A protein surface that sets aromatic rings among charged side chains asks two things of a partner: it must cover the nonpolar patches, and it must compensate the polar groups that it deprives of water. The target here, a TetR family transcriptional regulator, presents such a surface to a 91-residue minibinder. Every structure described is computed, and each gain or loss in binding is a prediction rather than an experimental measurement.

Target sequence: MARKANFCKQEKLEQAMALFWSKGFANTSINDLTETLAINRFSLYNTFGDKETLYYQALDNYLSSISFPKLEPLRARDAGIDTLETFLVGFAEKQKENTCGCFIQNAVVEHAGENQEVLKRSDALFNTLQTAIVEAIKSAQHQSQISLKLDAESLGQFVICQMQGMRVLGKAKRYQEIDTATQVLLQYLKSA

Starting binder sequence: GNEDIDEDNLPPDPKERLAVLFAMLKKAQGMAKRIERSIAKTKRAIAKNSSKDVLKKLRKKLKSYIDDLKDFKRFIGSVIQVIIETIKANQ

A model of the two together, with the target as the first chain:
């Protein structure tokens, strides 16, 4: 007879993700996890494995539930300059609100670039972001909204670089500079 | 709560209860080995680095792994204790 779980695995994974995202790997104890998730060690270990294994599941959940879904509009067949503007303006506004930053980038910094599992997930994030932005740029070029003279891959890398700058400015609470950078970037894409 | 094991959520049948507990012990041996490998990797990374900032982060991570291993071994002891109690209660 199968025993019914006392909790929703996905709900507990999301709670663990939030905890790791806010505190980091090393600062999150097993007690923190059992208390926050309101489950005992037996249930924690049986469901998720050790803390490191749960941490990787949390990073994967961040990618699948938070990062990658935000990229879907960029990959639509009818994506164009308005799609890119909505995406970049939305991203810029988010940097004024979120104090936790990017869970994947925070993980890379915390592990000092010495954790291959974290680096794989960082590569997945940036490669997926690059692909989505380039697809939107190429679609805009096909619609004559962005000049065909500009290399879509290079523009994509430039956009990603600007997004990292916006994250840094947001942490420093320099919100006007985020807005200025966003408008200059959009003006360049539209006029080039 | 802070309790390691909720015994009320274990199977009431002693044979099934012991099967679940022994399965956890087997998983626990694998988990301990993974944590020990993570400790070894971190020690190697420390040995290869000279940056003060990098070493500070790596030493903090090493301490966290060591603390996690200690907590995990205490948990294993709790599982073993419940096994012993289950066996004694059914003799």
């Amino acid at each position: 007879m199968a025993r019914k779980a006392n909790f929703c695995k996905q709900e507990k994974l999301e709670q663990a993700m939030a905890l790791f995202w806010s505190k980091g790997f090393a600062n999150t104890s097993i007690n923190d996890l059992t208390e926050t998730l309101a489950i005992n060690r037996f249930s924690l270990y049986n469901t998720f494995g050790d803390k490191e294994t749960l941490y990787y599941q949390a990073l994967d959940n961040y990618l699948s539930s938070i990062s990658f879904p935000k990229l879907e509009p960029l990959r639509a067949r009818d994506a164009g300059i308005d799609t890119l503007e909505t995406f970049l303006v939305g991203f810029a506004e988010k940097q004024k609100e979120n104090t936790c930053g990017c869970f994947i980038q925070n993980a890379v910094v915390e592990h000092a670039g010495e954790n291959q599992e974290v680096l794989k997930r960082s590569d997945a994030l940036f490669n997926t972001l690059q692909t989505a932005i380039v697809e939107a740029i190429k679609s805009a070029q096909h619609q004559s909204q962005i000049s065909l003279k500009l290399d879509a891959e290079s523009l994509g890398q430039f956009v990603i670089c600007q997004m990292q700058g916006m994250r840094v400015l947001g942490k420093a609470k320099r919100y006007q500079e985020i807005d200025t950078a966003t408008q200059v970037l959009l003006q360049y894409l539209k006029s080039a | 709560g802070n309790e390691d094991i909720d015994e009320d959520n274990l199977p009431p049948d002693p044979k099934e209860r012991l099967a679940v507990l022994f399965a956890m012990l087997k998983k626990a041996q694998g988990m301990a080995k993974r944590i020990e490998r993570s400790i070894a990797k971190t020690k190697r990374a420390i040995a290869k680095n000279s940056s003060k900032d990098v070493l500070k982060k790596l030493r903090k991570k090493l301490k966290s792994y060591i603390d996690d291993l200690k907590d995990f071994k205490r948990f294993i002891g709790s599982v073993i204790q419940v096994i012993i109690e289950t066996i004694k209660a059914n003799q």

The binder lays an N-terminal loop and two helices across the site. At one end, its nonpolar side chains gather around the target's Phe42 and Tyr45. In the middle it meets the target's charged Asp50, Lys51 and Glu52, and at the other end the stretch from Val109 to Glu114. Each round mutates the best design so far, called the template, and is compared with it.

The first round changes methionine 31 to glutamate in the binder's first helix, and the variant is predicted to bind far worse. Methionine lies against the target's Tyr45, Gly49 and Asp50, whereas the mutant has no reliably modelled complex. A carboxylate here would probably be costly to bury and be repelled by Asp50.

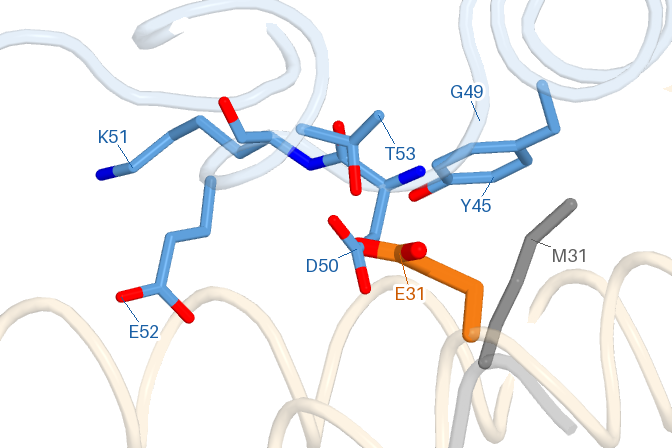
Methionine 31 to glutamate, overlaid on the template's pose near target Tyr45, Gly49 and Asp50, with the old side chain gray, the new one orange and target residues blue. Here and below, any dashes link polar atoms that lie close in one sampled model; a bond that most other predictions lack is treated as absent in the text.

Changing lysine 27 to asparagine, a turn earlier in that helix, also makes predicted binding far worse. The lysine hydrogen-bonds to the target's Asn46. The variant cannot be placed with confidence, but asparagine may simply be too short to reach that partner.

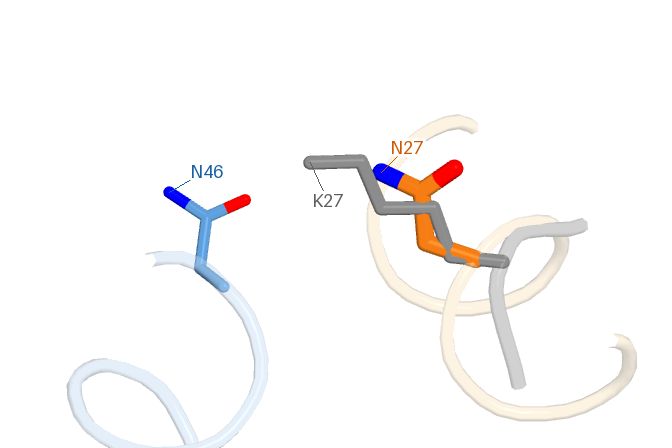
Lysine 27 to asparagine, superimposed on the template's pose beside target Asn46.

The next round takes lysine 27 to glutamine, and again the design is predicted to bind far worse. Glutamine only grazes the target's Tyr45 and Asn46, with no hydrogen bond. Elsewhere, binder Asp4 loses its backbone hydrogen bond to target Arg41, and binder Val20 leaves target Phe42. Since neither amide substitutes, the position seems to need lysine's reach, its charge, or both.

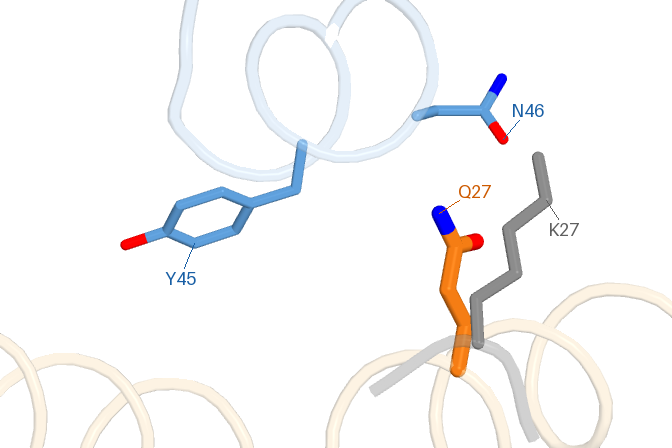
Lysine 27 to glutamine, with target Tyr45 and Asn46.

With the mutation of valine 54 to aspartate, in the second helix, the binder is predicted to bind better. Valine hardly reaches the target's Ala112, while aspartate rests against it. Binder Leu58 now meets Ala112 too, although binder Lys57 gives up a hydrogen bond to the backbone of target Val109. Closer seating may explain the gain, and an acid may also suit this lysine-rich stretch of the binder. Asp54 enters the template.

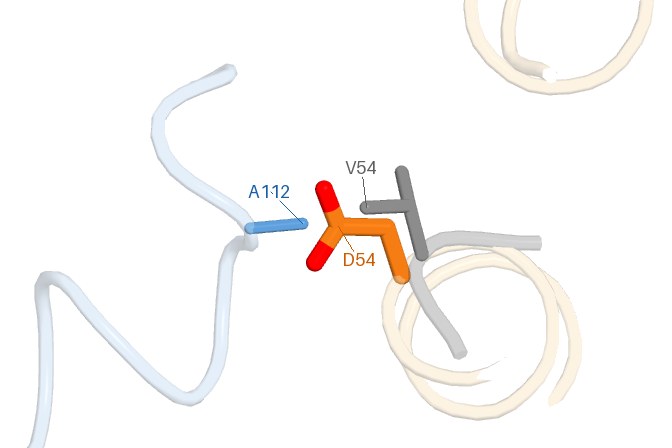
Valine 54 to aspartate, next to target Ala112.

Farther along the second helix, arginine 74 to glutamine leaves predicted binding about the same. Neither side chain holds a lasting contact with the target. Removing a positive charge near the target's Arg41 might seem helpful, but any repulsion is apparently minor, and the template keeps arginine.

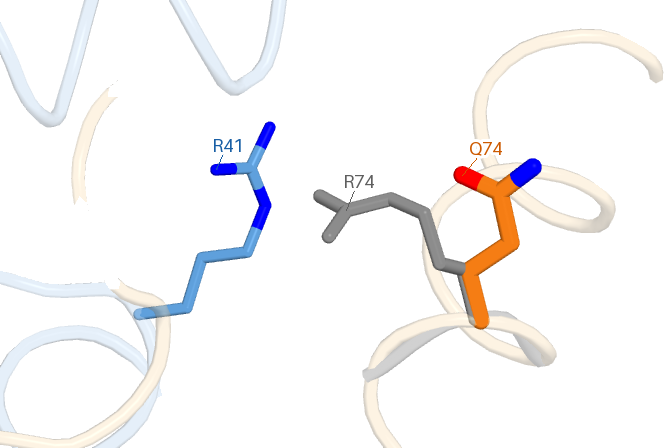
Arginine 74 to glutamine, shown with target Arg41.

Two binder mutations then come together, isoleucine 5 to asparagine in the loop and serine 64 to phenylalanine in the second helix, giving a design predicted to bind far worse. In the template, Ile5 covers part of target Phe42, while Ser64 fits against target Ala26 and hydrogen-bonds to its backbone and to target Lys51. No dependable complex emerges for the variant. Lost nonpolar contact and crowding by the new ring are both plausible causes, and this round cannot separate them.

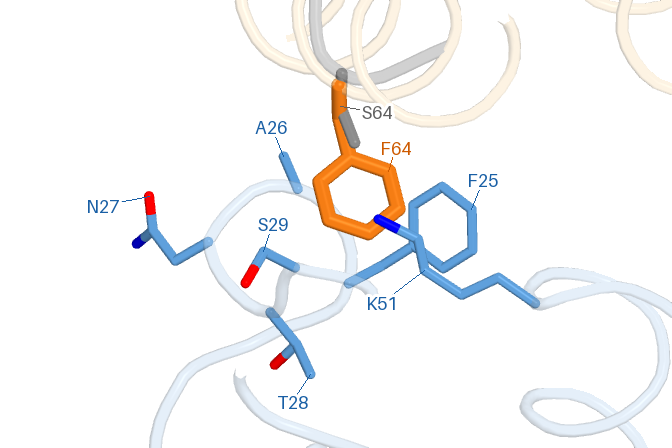
Serine 64 to phenylalanine, overlaid on the template's pose near target Phe25, Ala26 and Lys51.

Mutating lysine 57 to asparagine in the second helix makes no appreciable difference to predicted binding. Lysine lies along the target's Val109 and Glu110; asparagine stays against Glu110 and hydrogen-bonds to the Val109 backbone. Meanwhile target Glu114 gains a salt bridge from binder Lys48 and loses contact with binder Leu58. The exchanges appear to cancel, and Lys57 stays.

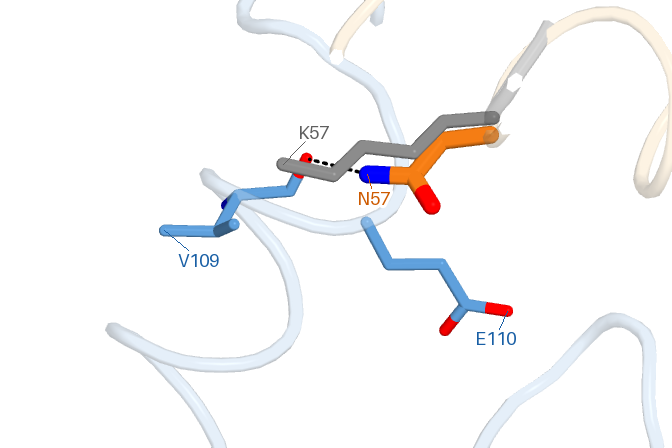
Lysine 57 to asparagine, beside target Val109 and Glu110.

At the neighbouring binder position, leucine 58 to valine yields a variant predicted to bind far worse. Leucine spans the target's Ala112 and Glu114, and with valine the binder's placement becomes uncertain. Although both residues are nonpolar, valine is shorter and branches close to the backbone, so it probably fills the space less well and favors the helix less.

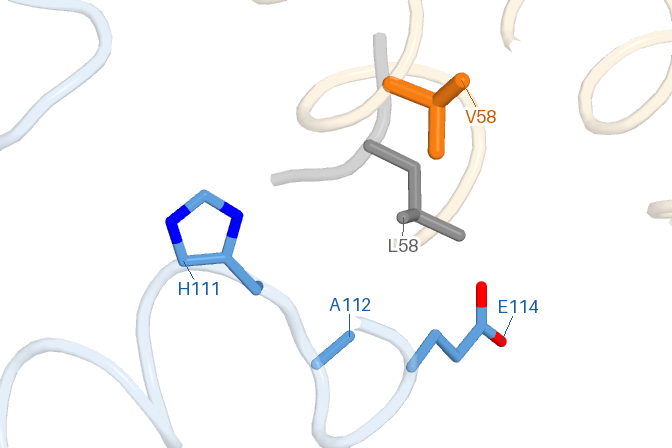
Leucine 58 to valine, with target His111, Ala112 and Glu114.

When the mutation is aspartate 54 to tryptophan, the binder is predicted to bind far worse. The indole keeps the contact with target Ala112 and adds one with target Val109, so the contacts alone do not explain the loss. The ring may be too bulky, or the negative charge may be missed.

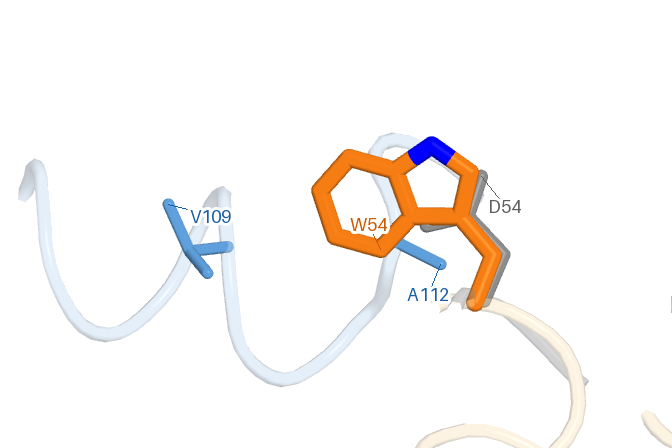
Aspartate 54 to tryptophan, near target Val109 and Ala112.

Pairing aspartate 4 to proline with aspartate 54 to threonine makes predicted binding far worse. In the template's loop, Asp4 forms a salt bridge with target Arg41 and main-chain hydrogen bonds with Arg41 and Phe42, while binder Asp54 touches target Ala112. The variant has no trustworthy pose. Proline lacks both the charge and a backbone NH, and threonine is branched like the earlier valine, so either mutation could contribute.

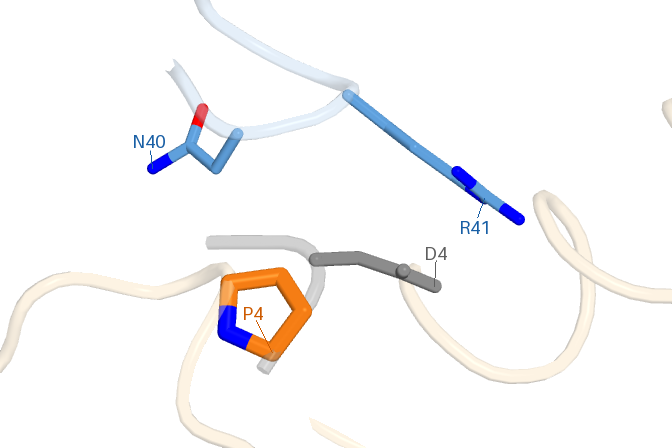
Aspartate 4 to proline, beside target Asn40 and Arg41.

The following round combines aspartate 6 to serine in the loop with aspartate 68 to glutamate in the second helix, and the result is predicted to bind better. Binder residue 6 only brushes target Asn40 in either form. At position 68, a salt bridge with target Lys51 gives way to a hydrogen bond to its backbone, and the longer glutamate also reaches target Ile30. The loop's contacts shift as well: binder Asn9 gains hydrogen bonds to target Asn40 and Ser43 and settles against Phe42, while binder Asp4 loses its backbone bond to target Arg41. Neither mutation can be credited alone, and both join the template.

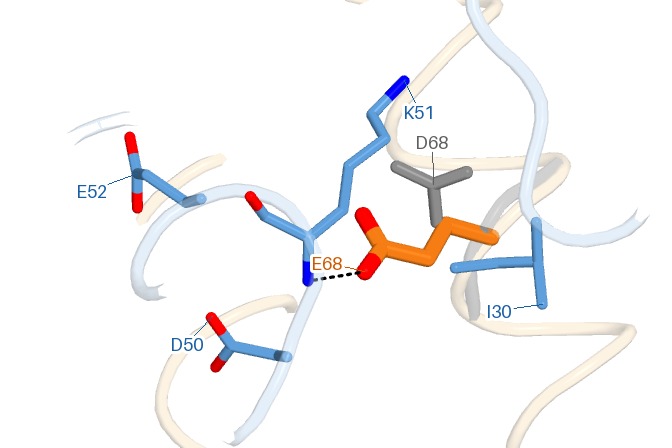
Aspartate 68 to glutamate, among target Ile30, Asp50, Lys51 and Glu52.

Predicted binding holds roughly level on changing asparagine 9 to aspartate in the binder's loop. The acid keeps the hydrogen bonds to target Asn40 and Ser43 and the contact with Phe42, suggesting that shape and an accepting oxygen matter more here than charge. The template retains asparagine.

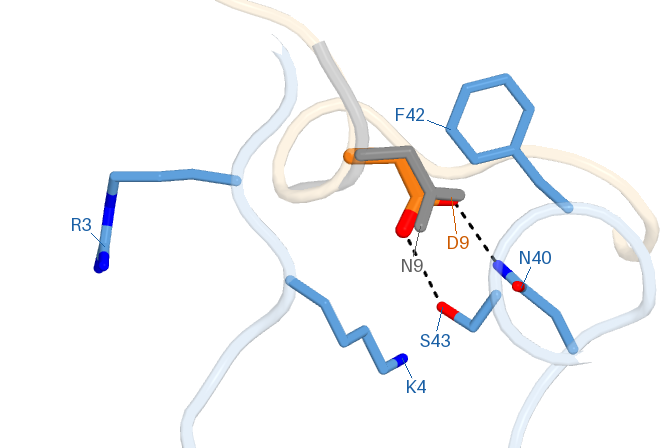
Asparagine 9 to aspartate, with target Asn40, Phe42 and Ser43.

A variant carrying lysine 61 to histidine and tyrosine 65 to glycine, both in the second helix, is predicted to bind about as well as the template. Lysine touches target Phe25 and His111 and hydrogen-bonds to the latter. Histidine touches both, extends to target Ala26 and Glu110, and hydrogen-bonds to Glu110 instead. Glycine abandons tyrosine's contacts with target Phe25 and Glu52, and among other shifts, binder Ser38 loses its bond to Glu52. Gains may offset losses, and neither mutation is kept.

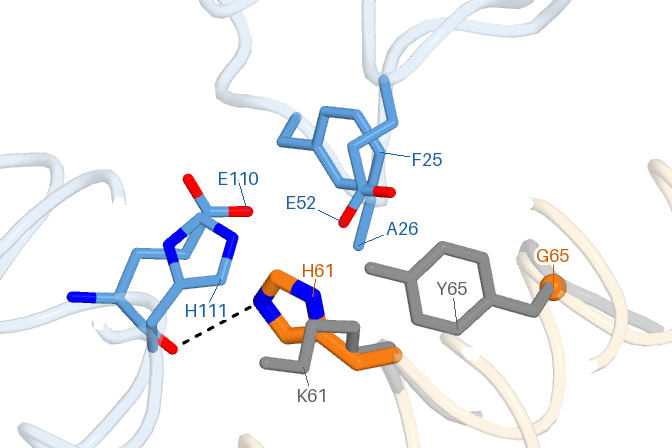
Lysine 61 to histidine and tyrosine 65 to glycine, with target Phe25, Ala26, Glu52, Glu110 and His111.

Changing lysine 61 to isoleucine produces a binder predicted to bind better. Isoleucine gives up lysine's hydrogen bond to target His111 and its contact with Phe25, and nestles against target Glu110 and His111. Binder Ile35 gains contact with target Asp50, while binder Lys57 leaves Glu110 and binder Tyr65 loses its hydrogen bond to target Glu52. A nonpolar side chain plausibly costs less to bury here than a charged one. Ile61 is carried forward.

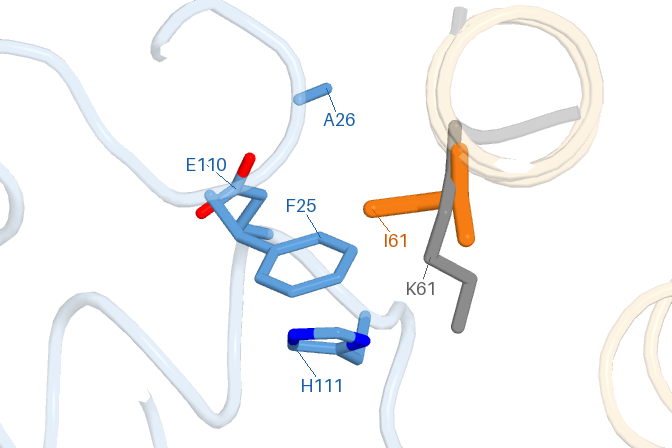
Lysine 61 to isoleucine, near target Phe25, Ala26, Glu110 and His111.

On this template, tyrosine 65 to valine leaves predicted binding essentially unchanged. Valine still touches target Phe25 but no longer reaches Glu52. Binder Ile61 now meets Phe25 and binder Ser64 bonds to the backbone of target Ala26, while binder Asp71 loses its hydrogen bond to target Tyr45. The ring appears dispensable, though the template keeps it.

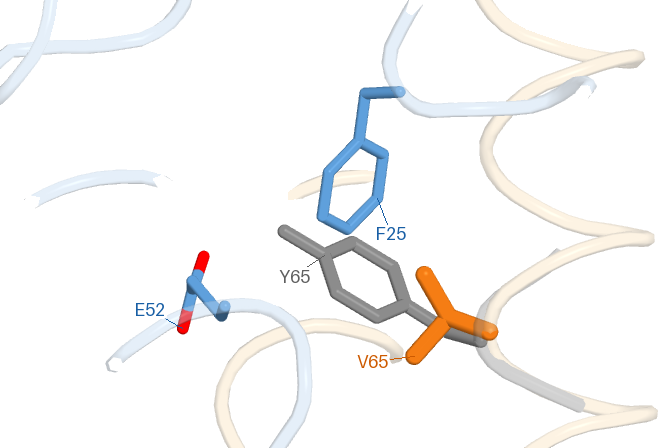
Tyrosine 65 to valine, with target Phe25 and Glu52.

The best design overall thus carries aspartate 6 to serine, valine 54 to aspartate, lysine 61 to isoleucine and aspartate 68 to glutamate. It is predicted to bind far better than the starting binder, and its interface is modelled with confidence.

Final binder sequence: GNEDISEDNLPPDPKERLAVLFAMLKKAQGMAKRIERSIAKTKRAIAKNSSKDDLKKLRKILKSYIDELKDFKRFIGSVIQVIIETIKANQ

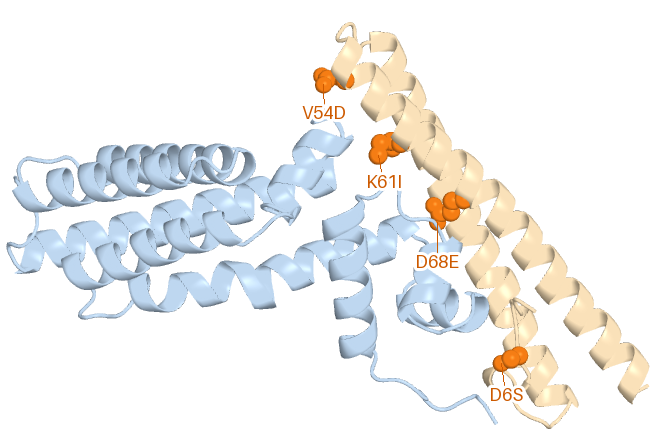
The whole final complex, with the target pale blue, the binder pale orange and side chains that differ from the start as orange spheres.

For this target, the predictions favor fitted nonpolar contacts bordered by polar groups of suitable reach. The modelled binder covers target Phe42 and Tyr45 with Ile5, Leu10, Val20, Met24, Met31, Phe72 and Phe75, though only Met31 is tested alone. It does best with lysine at 27 facing target Asn46, and with aspartate at 54, leucine at 58 and isoleucine at 61 along target Glu110 to Glu114. Binder Glu68, reaching target Ile30 and Lys51, is favored in company with Ser6. Binder Asp4 and Ser64 are prudent to keep, although the evidence comes only from paired mutations, while positions 9, 57, 65 and 74 tolerate the replacements tried. The predictions disfavor an acid at 31, a neutral amide at 27, a bulky ring at 54 and a shorter, β-branched side chain at 58.